Client: My target is a PIN-like domain-containing protein from Campylobacter jejuni: MRAYLIDAENINLDHFFNQYHFDKKDKKSVFYLVGNANIHFSFHSLSFLCKHKFKIHTFTQVSKDYADKIILTLLGTISKKPKIKKIFIVSNDKIFDHLEYIRISFKKNIKLVKFNNQTNPPATPKPSKIEVYFSKNKENILALKNQAQNKADFHNLLAKNHSCGAEIYAFIKEKYPKWLKAFNDKENTKNV

My starting minibinder is: SKILSEEEKGEIRILQKFLKFIAYGRKEVKKKMKEGDTEELEKFEKKLKFVRKKLKKAIKEIKN

Where do they meet?

Consultant: Binder helix 1 lies along target strand residues F54 to T58 and the loop around I39. Helix 2 covers the target helix bearing F43, L46 and C50. All structures and outcomes here are predictions, not experimental results.

Client: The opening round combines E7R, G10I and E42W. Describe the binding consequence.

Consultant: Decline, as predicted. Binder R7 still touches target H57 but loses glutamate's hydrogen bond, a plausible cause. Binder I10 only grazes the target, and position 42 makes no lasting contact either way. The starting design remains the current lead.

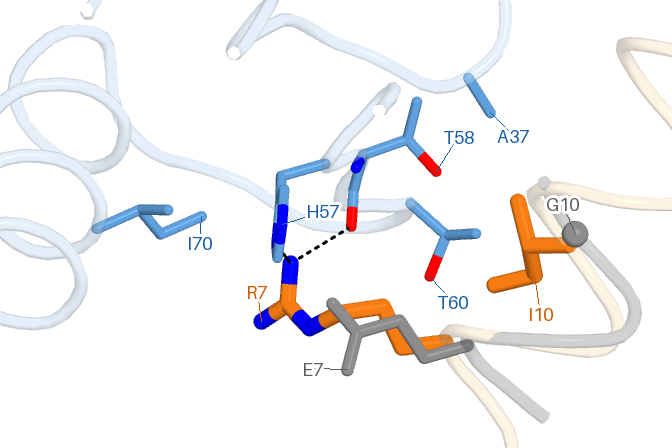
E7R and G10I near target A37, H57 and T58, with old side chains gray, new ones orange and target residues blue. Here and below, any dashes link polar atoms that lie close in one sampled model; the description keeps to bonds found in a majority of the models.

Client: What do D37E, E42Y and L55F do to binding?

Consultant: They greatly weaken predicted binding, leaving no reliable placement. Of the original residues, only binder L55 touches the target, at L46 and C50. Phenylalanine may crowd that spot, though its effect isn't isolated.

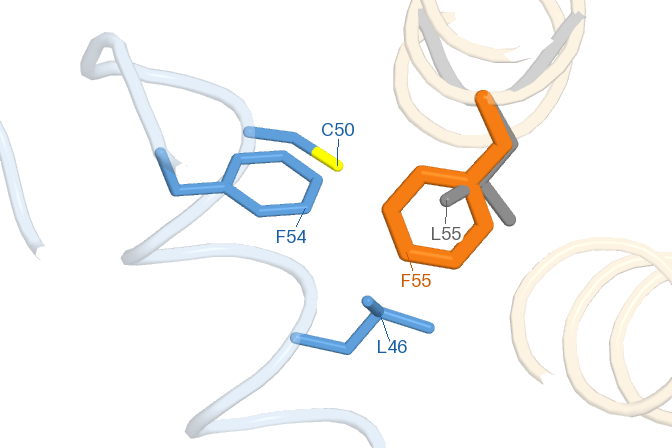
L55F overlaid on the earlier pose, beside target L46, C50 and F54.

Client: Tell me what I14G does to affinity.

Consultant: Lowers it sharply, in the prediction. Binder I14 nestles against target I39, I56 and T58. Glycine removes that hydrophobic side chain and may loosen the helix, and no convincing complex emerges.

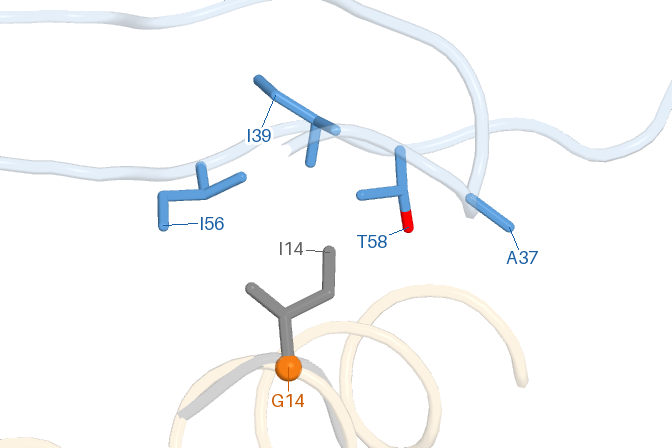
I14G overlaid on the earlier pose, among target I39, I56 and T58.

Client: Sum up the binding consequence of A58Q.

Consultant: Predicted improvement. Binder A58 has no stable contact, whereas glutamine reaches target F54 and hydrogen-bonds to its backbone, probably anchoring helix 2 to the strand. This becomes the current lead.

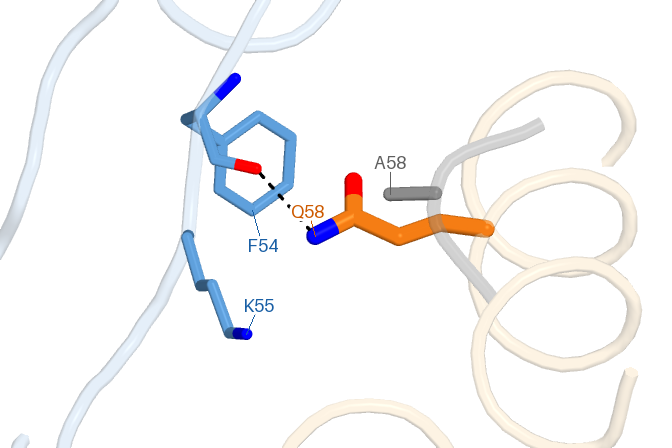
A58Q beside target F54 and K55.

Client: What does T38D do to binding?

Consultant: Nothing notable; modelled binding holds steady. Neither residue at this binder loop position engages the target consistently here, so the current lead keeps T38.

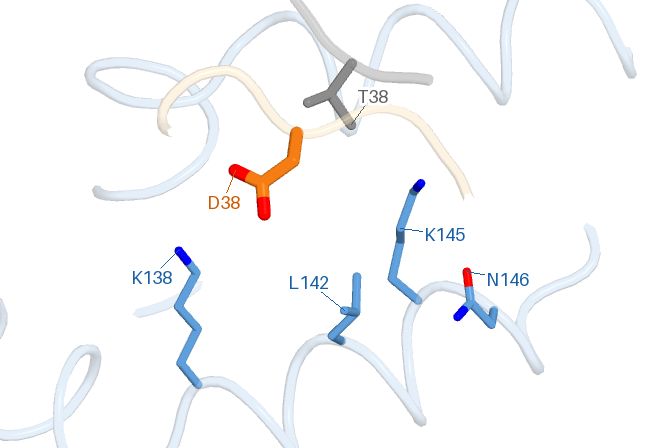
T38D with target K138, L142 and K145.

Client: Tell me what E11Y, L15F and L48E do to affinity.

Consultant: They lower expected affinity steeply, with no dependable pose. In the current lead, E11 touches target K55 and I56 and hydrogen-bonds to the I56 backbone. Binder L15 meets target F54, and binder L48 meets target F43. Added bulk or a charge against an aromatic ring could be responsible.

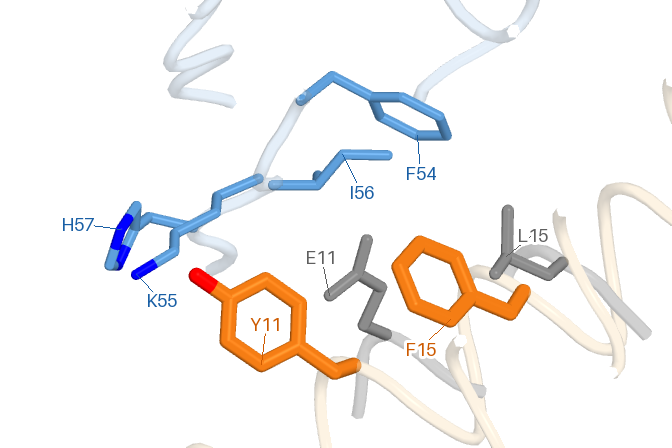
E11Y and L15F near target F54, K55 and I56.

Client: How would you sum up I14E for binding?

Consultant: A large predicted decline. The binder no longer settles convincingly. Together with the glycine result, this suggests that target I39, I56 and T58 need hydrophobic bulk, which a carboxylate cannot supply.

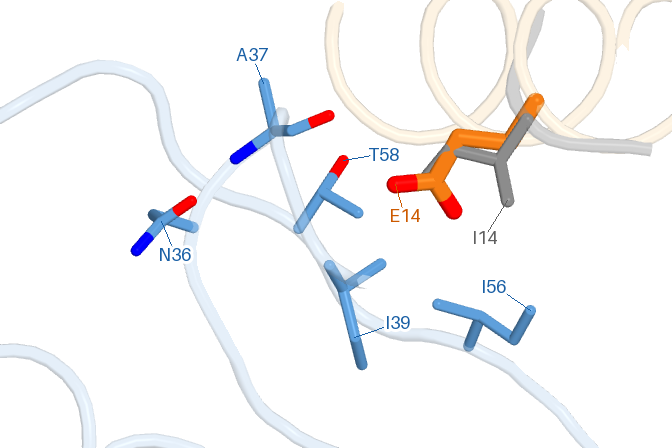
I14E overlaid on the earlier pose, near target I39, I56 and T58.

Client: What do E7D, K17R and K47E do to binding?

Consultant: They strengthen computed binding. Binder D7 keeps the hydrogen bond to target H57. Where K17 has no steady partner, R17 donates hydrogen bonds to the target backbone at A37 and I39. Binder E47 retains contact with target F43 and adds a hydrogen bond to S47. The new bonds plausibly help, though no substitution earns individual credit. All three join Q58 in the current lead.

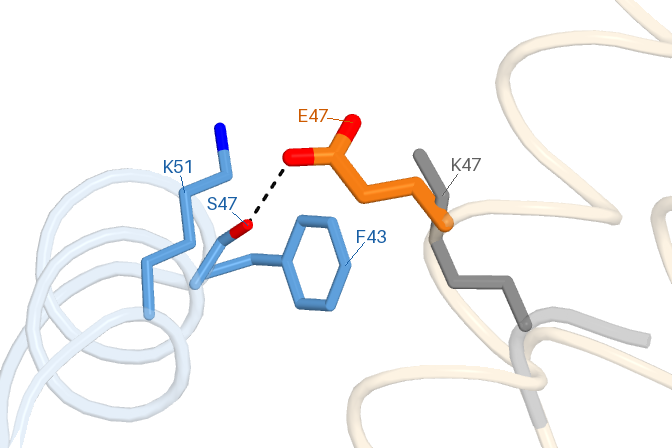
K47E beside target F43, S47 and K51.

Client: Tell me what F18K does to affinity.

Consultant: Lowers it greatly, by prediction. Binder F18 rests against target F41 and L46. Lysine trades that ring for a charge in a greasy patch, which likely explains why no trustworthy pose remains.

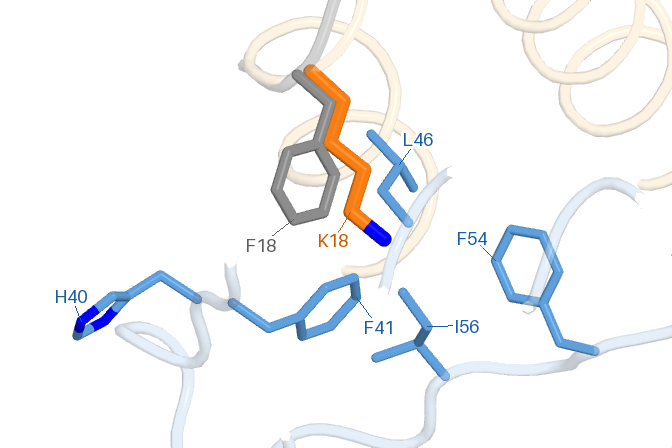
F18K overlaid on the earlier pose, near target F41 and L46.

Client: Briefly, what is the consequence of F18K with F44M and L48Y?

Consultant: A steep decline in predicted binding, without a clear placement. Binder F44 and L48 normally both contact target F43. Since F18K is so damaging alone, we learn only that its companions don't rescue it.

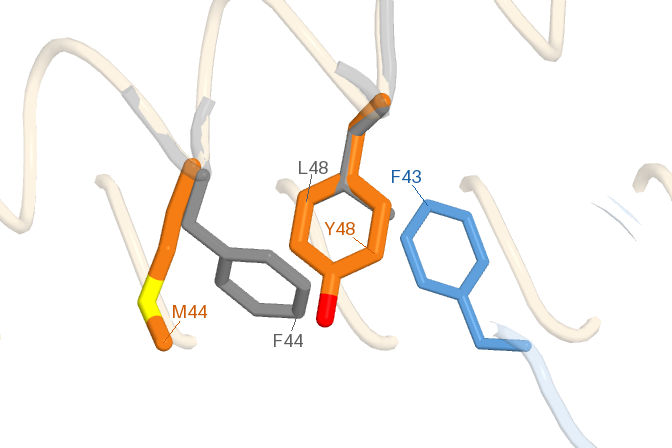
L48Y and F44M overlaid on the earlier pose, around target F43.

Client: What does E11V do to binding?

Consultant: It weakens modelled binding. Valine touches target I56 and T58 but cannot make glutamate's hydrogen bond to the I56 backbone. The binder shifts: its I14 gains target A37, but D7, L15 and L55 lose their respective links to target H57, F54 and C50. That backbone bond may help keep the helices aligned.

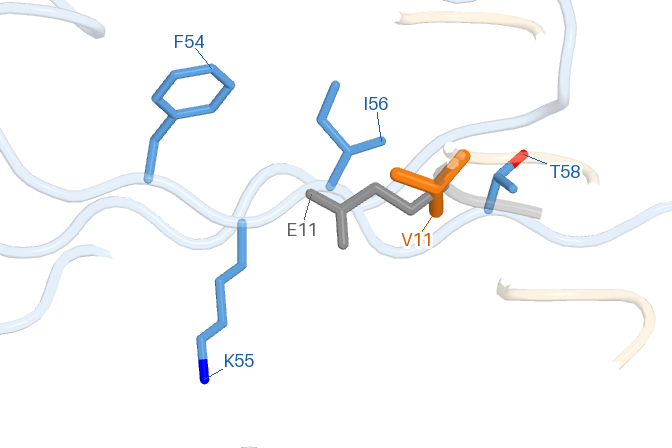
E11V beside target K55, I56 and T58.

Client: Tell me what E11I, T38N and E47R do to affinity.

Consultant: They lower predicted affinity severely. Like valine, binder I11 lacks the backbone bond, and the same surrounding contacts change. Binder N38 loses the contact T38 now has with target Y176, while R47 stays against target F43 but loses the bond to S47. These losses may add up.

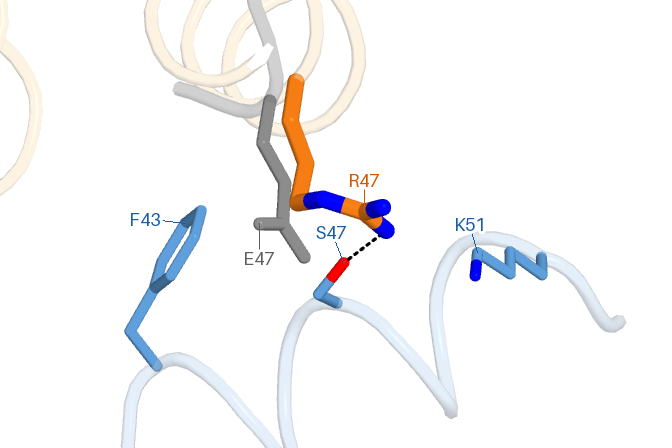
E47R near target F43, S47 and K51.

Client: What is the binding consequence of K57E?

Consultant: None, as computed. Neither residue at this helix 2 position holds a target contact, which probably makes the charge reversal tolerable. The current lead keeps K57.

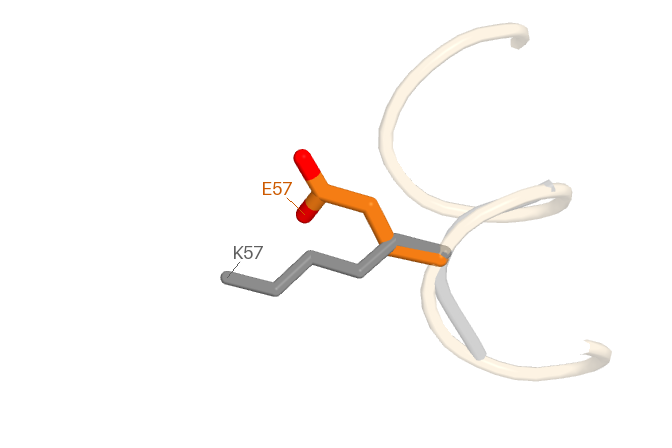
K57E, with no target residue close enough to draw.

Client: What do D7E, E11Y and R17N do to binding?

Consultant: They weaken expected binding. Binder E7 still hydrogen-bonds to target H57, and Y11 bonds to the target backbone at F54 instead of I56. The shorter N17 loses arginine's bonds to target A37 and I39. That loss is a plausible cause, but the effects aren't separated.

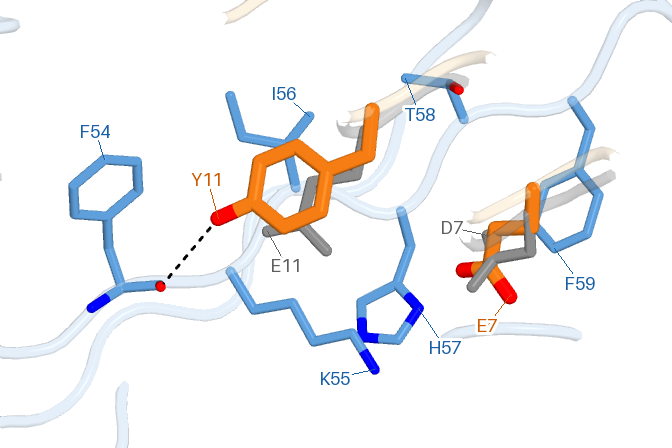
E11Y and D7E beside target F54, I56 and H57.

Client: Tell me what K54W does to affinity.

Consultant: Lowers it drastically, in the prediction. Binder K54 lies against target C50, and with tryptophan no credible arrangement appears. A rigid ring may not fit where flexible lysine does, though that contact alone doesn't explain so large a drop.

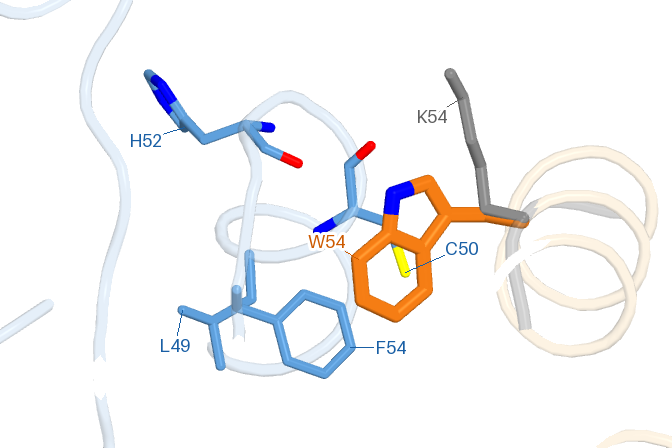
K54W overlaid on the earlier pose, near target L49, C50 and F54.

Client: Which design comes out best overall?

Consultant: The one carrying E7D, K17R, K47E and A58Q, predicted to bind far better than the start: SKILSEDEKGEIRILQRFLKFIAYGRKEVKKKMKEGDTEELEKFEKELKFVRKKLKKQIKEIKN

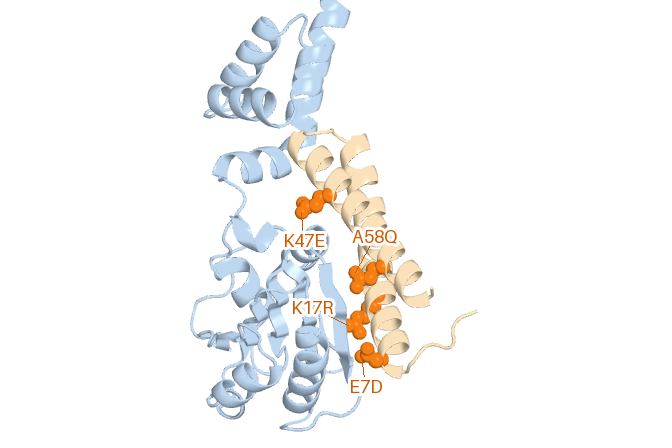
The final complex, with the target pale blue, the binder pale orange and the substituted side chains as orange spheres.

Client: What does this target want from a binder?

Consultant: The predictions favor a hydrophobic center: an aliphatic side chain like binder I14 against target I39 and I56, and an aromatic one like F18 against target F41 and L46. Binder L15, I22, F44, L48, F50, V51 and L55 extend that surface over target F43, L46, C50 and F54, though none is tested alone.

Around it, they favor side chains that can hydrogen-bond. Binder E11 and Q58 reach the target strand's backbone, R17 reaches the loop's backbone, and D7 and E47 pair with target H57 and S47. Binder E42 also forms a salt bridge with target K178 in the final complex.

They argue against glycine or charge at binder position 14, lysine at 18, branched hydrophobic residues at 11 and tryptophan at 54. Adding negative charge at 38 or 57 offers no expected gain.